The starting design was an antibody Fv against a GNAT family protein from Paenisporosarcina. All structures and outcomes here are computational predictions; none came from an assay.

Target: MSEDSSRVDLIICLQENDQPIGDIAMLDIDHKNRNSAVRVSIFNREFWGKGYGTEAMSLLLEFGFEILNLHRIGLNVYSYNTRGKKSYEKLGFKQEGIVRDEIFYNGQYYDSILMGVLKDEFNQN

Starting Fv: VH: QVQLQQSGAEVKKPGESLKISCEASGYSFRFLAIGWVRQMPGKGLEWMGIIYFASSVIRYSPPFQGQVTITADRSITTAYLEWSSLKASDTAMYYCARDYDPYDADYLGPWGQGTLVTVSS VL: DIQMTQSPDSLAVSLGERATINCESSQTIYDSQLGKNALAWYQQKPGQPPKLLISWASTRVSGVPDRFSGSGSGTSFTLTISSLQAEDVAVYYCQQFYSELLTFGQGTRLEIK

Modelled complex:
């Protein structure tokens, strides 16, 4: 995993009752090269498709680009998660590559899709 | 309590430029996406495109790609629809509408009051 | 592009009677990750902007009277008004949001018979 000083970990909570529903992390923060990776996970299926992960990602991108002054933020998304990929595209992430058959899930192999976004692409005002 | 306030009706001649506006109140720009819908006189609704304020990602329906420009100013949560050279066939009512759940579900509401654009020689 | 075709183009229904409007998509709009159909219904009264009535094929938006209901799955969908009232005179549109390219049906004009 990444170094302790090179990551930020946050819990996603419902505003109404502070119930923890997932986590989001900024990983491998490289201040010299001004880049990082991010990951989001929503714990229970009942909270999927309600925008919580995407809302958390948007806030984390703003933090990374505006507060940490990063130039680039990247992630991976597995090919079976088409909604996640579409949501990341709406946040400005662009596909950069495919790691074939990286994960075995529900009886078959799926690709890992590599995506990234640059500061200037996110902050077009 | 969200309202979309559009700029007023326009009467223009072919070849003129035009920029109409849609101001959204009651939202953080982080979760705001505004779509534009054309309704030609006596006709149905046509989705033109959308802008996501946080990322500045813009999507156009193919018939409108290159025909109009969608922009936004996130500091005042305002979206714009712009023509560089109007045609008589651009005569229509133009609605803006909030993408209800912009990162998960692209149904539209609330809607602005509409901006009537009339282009005649 | 996903084409949305409504039927009929217009209909007249007596007050208090049931009105039924159909919408068919050129391909499935079922979101298998969520288990729901990506369809919305809108009402546009004369001289007014459209108003959202139904999301996810069957979910009534807050403030919409319960005489409005949506049903269907896959490619075939229905908007039903169980007891027509005078204020329901409008044009009704279906819209798919399965694709990144949103499309509307051509509209169905509802009148009092």

Numbering is sequential along each chain. H: and L: mark heavy- and light-chain residues, and unprefixed residues are the target's.

The Fv sat across two helices, with CDR-H3 reaching both. H:Tyr103 lay against Thr54, Lys90 and Leu91, while H:Asp104 and H:Asp106 formed salt bridges with Arg83 and Lys90, respectively. CDR-H1 met Glu55 and Glu62, CDR-H2 approached Lys90 and the C-terminal tail, and CDR-L1 covered Asn81 to Arg83.

## Round 1

H:Phe29Ala/H:Ser56Asp replaced a phenylalanine with no persistent target contact and a serine touching Gln124. Predicted binding was essentially unchanged, and the starting design remained the incumbent, the best so far. Neither new residue engaged the target. The pose shifted, with H:Arg30 trading Glu62 for Phe122 and Asn125, so gains and losses may have cancelled.

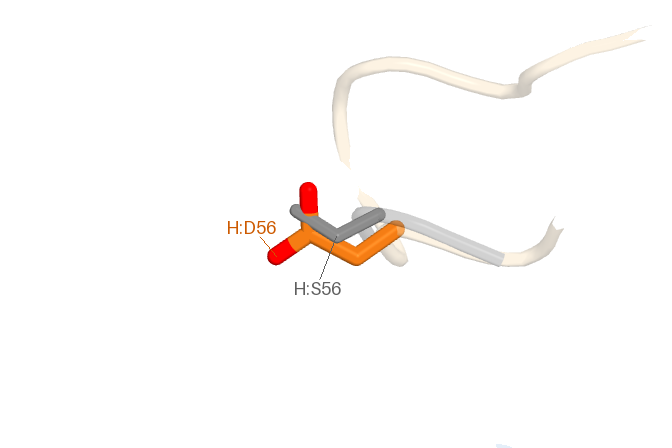
H:Ser56Asp with the old binder laid onto the new pose (old side chain gray, new orange); target residues, blue in other close-ups, are too distant to appear. Each close-up shows one of several predicted models, with close polar atoms joined by dashes; the description keeps to bonds found in a majority of the models.

## Round 2

In H:Ala54Gly/L:Glu100Asp, the alanine had grazed Ser58 and Phe122, and the glutamate had sat near the like-charged Glu89. The variant ranked about level and was not kept. H:Arg59 gained a salt bridge with Glu89, but L:Asp100 preserved the like-charge pairing.

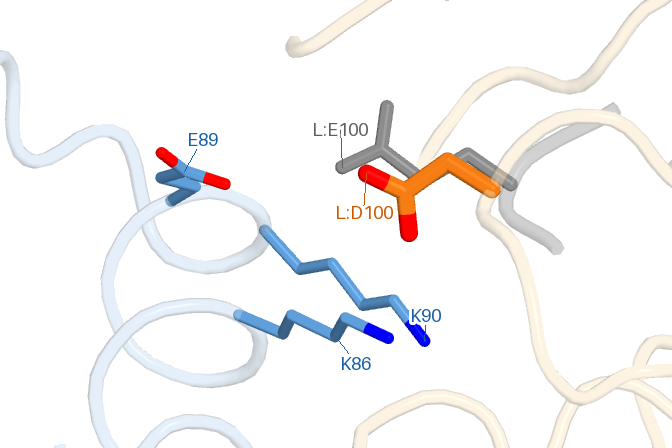
L:Glu100Asp with Lys86, Glu89 and Lys90.

## Round 3

H:Arg30Ser/H:Tyr103Gln changed the salt-bridge partner of Glu62 and the ring lying on Thr54, Lys90 and Leu91. The predicted loss was large, and no reliable pose emerged. Giving up a charge pair and aromatic packing together probably removed too much support.

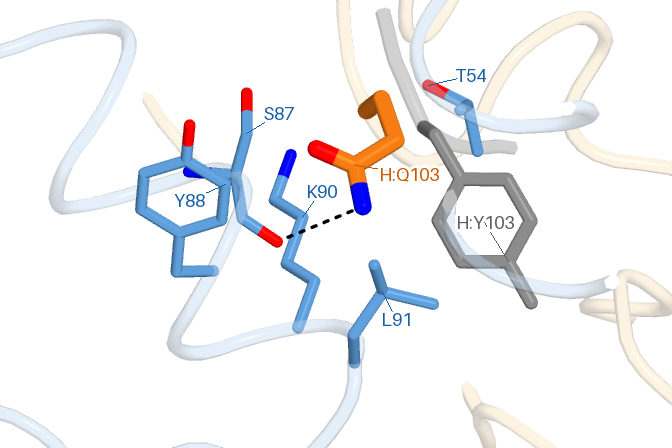
H:Tyr103Gln with Thr54, Ser87, Lys90 and Leu91.

## Round 4

H:Ser56Gly/H:Arg59Lys/H:Asp101Asn/L:Gln33Asn altered residues that, in order, touched Gln124, sat near Lys90, brushed Gly49 and Lys50, and hydrogen-bonded to Asn81 through Arg83. It ranked far lower, with its placement uncertain. The shorter L:Asn33 may have fallen short of the glutamine's partners, though any of the substitutions could have contributed.

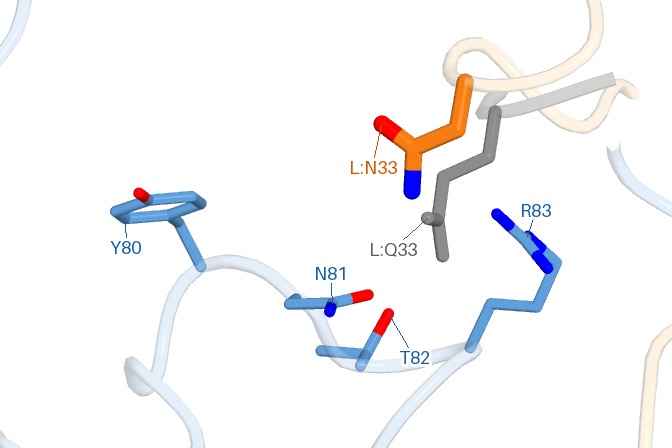
L:Gln33Asn with Asn81, Thr82 and Arg83.

## Round 5

H:Phe31Arg/H:Tyr103Phe replaced one ring resting on Glu55 and another on Thr54, Lys90 and Leu91. The pair was predicted to strengthen binding and became the incumbent. H:Arg31 still lay against Glu55 but added a salt bridge, plausibly suiting that acidic spot better. H:Phe103 kept the tyrosine's contacts, including the backbone hydrogen bond to Ser87, suggesting the hydroxyl was dispensable.

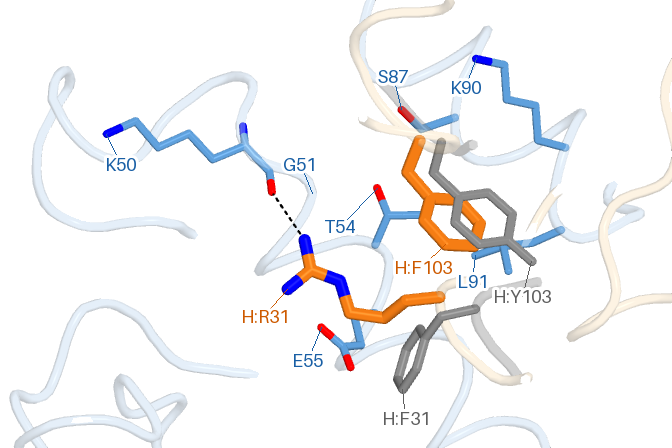
H:Tyr103Phe and H:Phe31Arg with Thr54, Glu55, Lys90 and Leu91.

## Round 6

Next came H:Ser55Asp/H:Val57Gln/H:Phe103Tyr. The serine had hydrogen-bonded to the Lys90 backbone and touched Leu91 and Phe122, the valine had leaned on Lys90, and the ring had covered Thr54, Lys90 and Leu91. A large predicted loss followed, without a dependable pose. Tyrosine had been tolerated earlier, so suspicion falls on CDR-H2, where H:Asp55 would put a charge near a backbone carbonyl and nonpolar side chains.

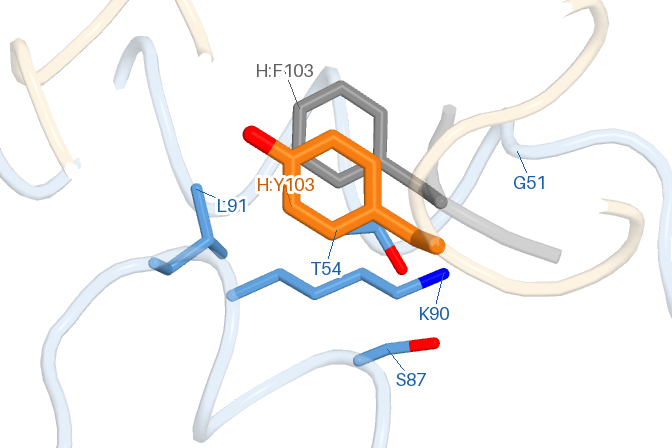
H:Phe103Tyr, laid onto the earlier pose, with Thr54, Ser87, Lys90 and Leu91.

## Round 7

H:Tyr52Leu/H:Asp101Leu/H:Pro102Leu put leucines in place of a ring on Lys90, an acid against Lys50, and a proline whose backbone hydrogen-bonded to Lys90. This was predicted to weaken binding sharply, and the complex could not be placed with confidence. Losing the proline may have loosened CDR-H3, while leucine offers lysines neither an aromatic face nor a countercharge.

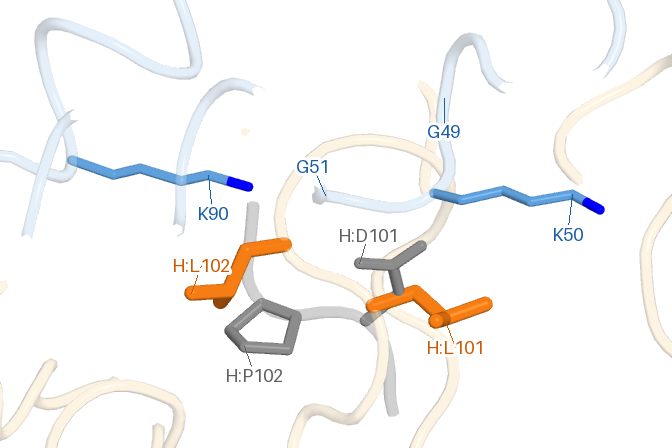
H:Pro102Leu and H:Asp101Leu, laid onto the earlier pose, with Gly49, Lys50, Gly51 and Lys90.

## Round 8

H:Ser55Leu/H:Pro102Tyr/H:Phe103Gln/H:Asp106Trp changed residues that all met Lys90, through hydrogen bonds from the first two, packing from the ring and a salt bridge from the acid. The variant ranked far below the incumbent and had no trustworthy pose. Dismantling so much around one lysine was the likely problem.

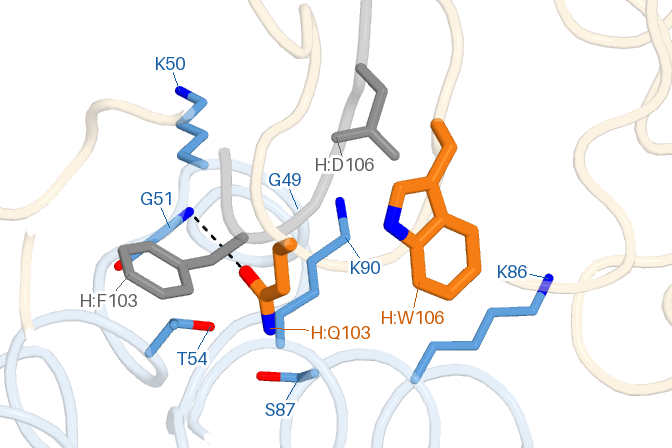
H:Phe103Gln and H:Asp106Trp with Thr54, Lys86, Ser87 and Lys90.

## Round 9

H:Phe103Trp/L:Glu100Leu replaced the ring on Thr54, Lys90 and Leu91 and the acid beside Glu89. The result was a predicted gain, and both were carried forward. H:Trp103 extended its packing to Gly51 and Glu55, though the Ser87 hydrogen bond went. L:Leu100 settled against Lys86, Glu89 and Lys90. Broader coverage and relief of charge repulsion could each have helped.

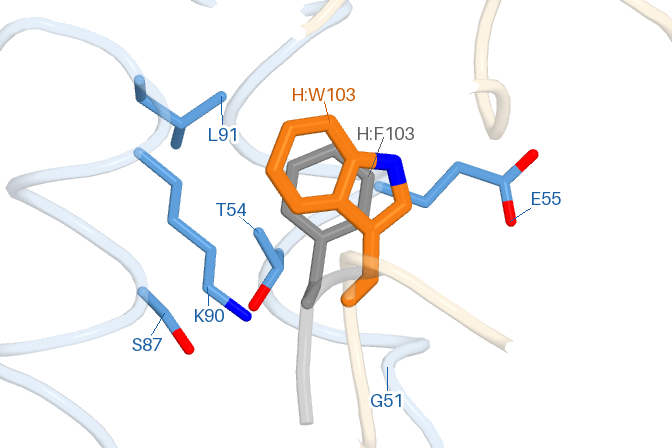
H:Phe103Trp with Gly51, Thr54, Glu55, Lys90 and Leu91.

## Round 10

Before H:Tyr52Glu/H:Asp104Thr, the tyrosine lay on Lys90, while the aspartate touched Gly49 and Lys50 and held Arg83 by a salt bridge and a backbone hydrogen bond. The pair ranked lower. H:Glu52 still touched Lys90, but H:Thr104 merely rested on Arg83, and H:Trp103 lost Lys90. A new bridge from H:Asp99 to Lys90 apparently could not compensate.

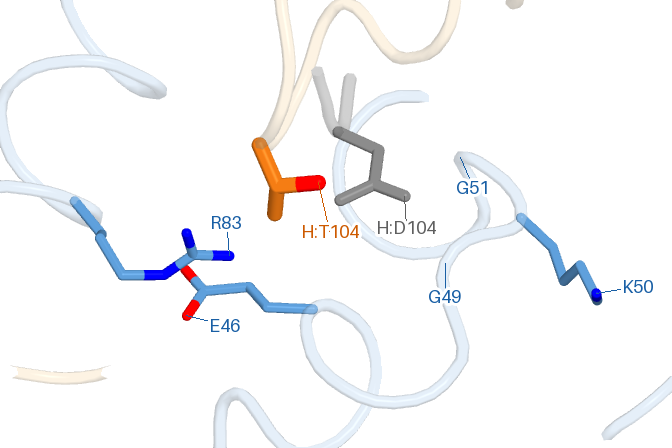
H:Asp104Thr with Gly49, Lys50 and Arg83.

## Round 11

H:Val57Lys/L:Asp31Lys/L:Ser32Leu/L:Gln33His replaced the valine on Lys90, an acid paired with Arg83, a serine with no lasting contact, and the glutamine bonded to Asn81 through Arg83. The predicted loss was severe, leaving the pose unresolved. Both new lysines would have faced positive residues, and histidine probably could not reproduce the glutamine's hydrogen bonds.

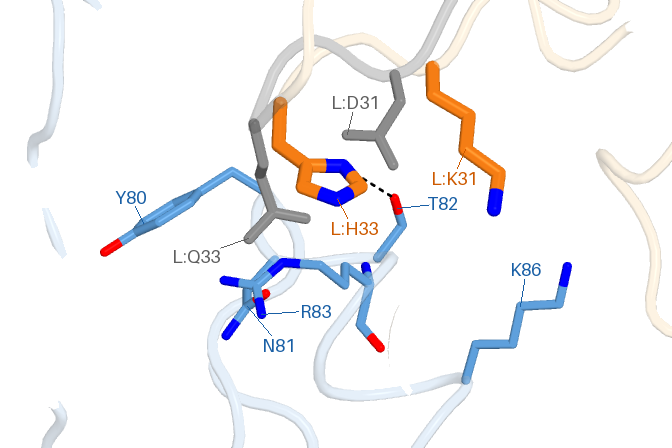
L:Gln33His and L:Asp31Lys with Asn81, Thr82, Arg83 and Lys86.

## Round 12

H:Arg31His/H:Tyr52Asp exchanged the salt-bridge partner of Glu55 and the ring on Lys90. It ranked much lower, with no convincing docked arrangement. Mostly neutral histidine would pair poorly with Glu55, and aspartate may be too short to cover Lys90 as tyrosine or glutamate had.

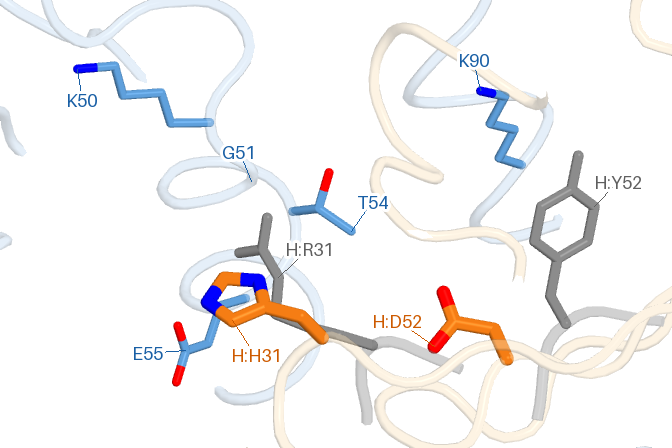
H:Arg31His and H:Tyr52Asp with Thr54, Glu55 and Lys90.

## Round 13

In H:Trp103Tyr/L:Leu34Phe, the tryptophan had spanned Gly51, Thr54, Glu55, Lys90 and Leu91, and the leucine had touched Gly49 and Arg83. These were predicted to weaken binding and were dropped. H:Tyr103 reached only Thr54, and L:Phe34 only Arg83. Tyrosine had covered more in the starting design, so the altered surroundings may have mattered alongside ring size.

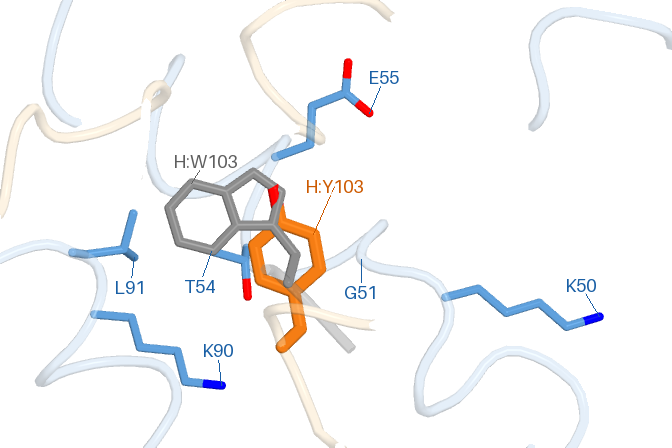
H:Trp103Tyr with Gly51, Thr54, Glu55, Lys90 and Leu91.

## Round 14

H:Ser56Gly/H:Val57Thr/L:Tyr98Gln changed a serine now against Asn123, the valine on Lys90, and a tyrosine whose backbone hydrogen-bonded to Lys86. The variant ranked higher and took over as incumbent. H:Thr57 hydrogen-bonded to the backbones of Lys90 and Gly92, H:Gly56 only skimmed Asn123, and L:Gln98 kept the backbone bond. Threonine is the likeliest contributor, adding a hydroxyl to a valine-like shape where the helix ends and backbone groups are available.

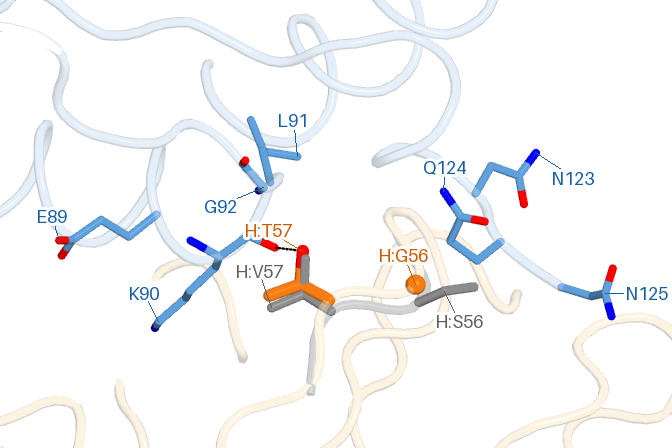
H:Val57Thr and H:Ser56Gly with Lys90, Gly92 and Asn123.

## Round 15

H:Tyr52Ile/H:Gly56Arg replaced the ring on Lys90 and the glycine skimming Asn123. A large predicted loss resulted, and no pose was well supported. Isoleucine lacks the flat face that lay along the lysine, and arginine may have crowded the target's tail.

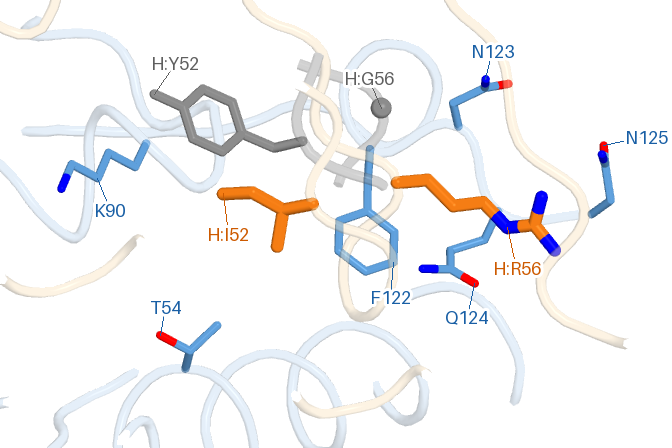
H:Gly56Arg and H:Tyr52Ile with Lys90, Phe122 and Asn123.

## Round 16

H:Thr57Phe/L:Leu100Asp swapped out the threonine bonded to Lys90 and Gly92 and the leucine on Lys86, Glu89 and Lys90. It ranked below the incumbent. H:Phe57 lay on Glu89 and Lys90 without hydrogen bonds, and L:Asp100 again put negative charge beside Glu89. Those costs seemingly outweighed new bonds from H:Arg59 to Glu89 and H:Trp103 to Ser87.

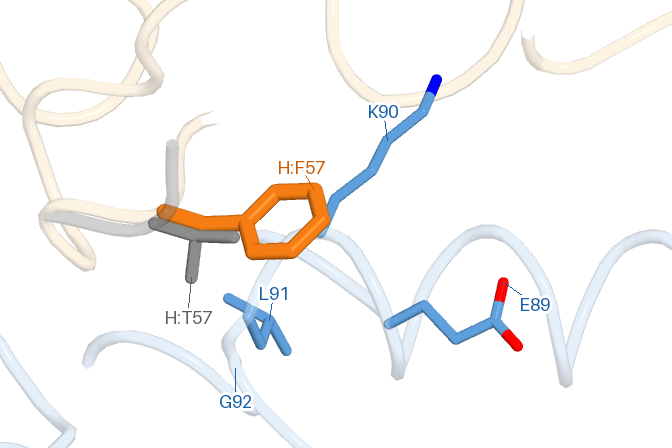
H:Thr57Phe with Glu89, Lys90 and Gly92.

## Round 17

H:Tyr100Lys/H:Asp104Glu/H:Asp106Glu/L:Tyr30Leu replaced two tyrosines with no stable target contact and lengthened the acids paired with Arg83 and Lys90. The set was predicted to strengthen binding and was kept. H:Glu106 bridged both Arg83 and Lys90, and H:Asp99 also paired with Lys90. H:Glu104 and L:Asp31 lost their Arg83 salt bridges, the latter gaining a hydrogen bond to Thr82. The longer reach of H:Glu106 may explain the gain, although H:Lys100 and L:Leu30, still off the target, could have acted indirectly.

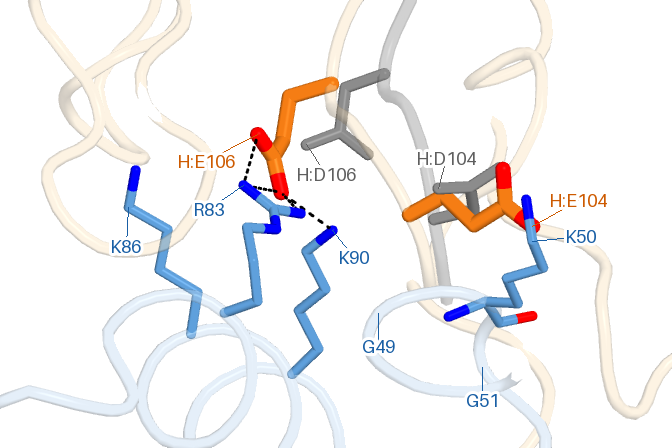
H:Asp104Glu and H:Asp106Glu with Gly49, Lys50, Arg83 and Lys90.

## What the predictions favor

The round 17 design, combining the substitutions from rounds 5, 9, 14 and 17, was best overall. It ranked far higher than the start and had a confidently predicted interface.

Final Fv: VH: QVQLQQSGAEVKKPGESLKISCEASGYSFRRLAIGWVRQMPGKGLEWMGIIYFASGTIRYSPPFQGQVTITADRSITTAYLEWSSLKASDTAMYYCARDKDPWEAEYLGPWGQGTLVTVSS VL: DIQMTQSPDSLAVSLGERATINCESSQTILDSQLGKNALAWYQQKPGQPPKLLISWASTRVSGVPDRFSGSGSGTSFTLTISSLQAEDVAVYYCQQFQSLLLTFGQGTRLEIK

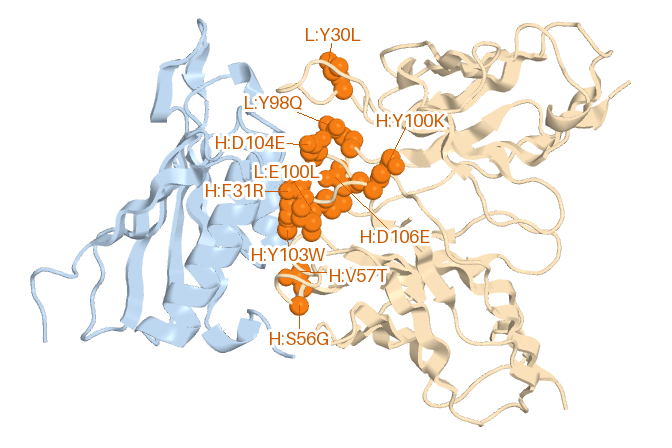
The final complex, with the target pale blue, the binder pale orange and side chains differing from the start as orange spheres.

Since substitutions always came in groups, individual preferences remain inferences. The predictions favored surrounding Lys90 with a ring at H:52, acids at H:99 and H:106, the backbone of H:Pro102, and small hydroxyl side chains at H:55 and H:57 for the helix-end backbone. Beside it, the patch formed by Gly51, Thr54 and Leu91 suited a large aromatic at H:103, preferably tryptophan.

Glu55 and Glu62 favored arginines at H:31 and H:30, with framework H:Arg74 also reaching Glu62. Arg83 favored acidic neighbors at H:104 and H:106, with glutamine at L:33 bonding along Asn81 to Arg83. Near Glu89, leucine at L:100 appeared preferable to an acid.

The changes to avoid, going by the lower-ranked variants, were lysines facing Arg83 or Lys90, bulk or charge at H:55, glutamine at H:103, and replacement of H:Tyr52, H:Pro102 or L:Gln33.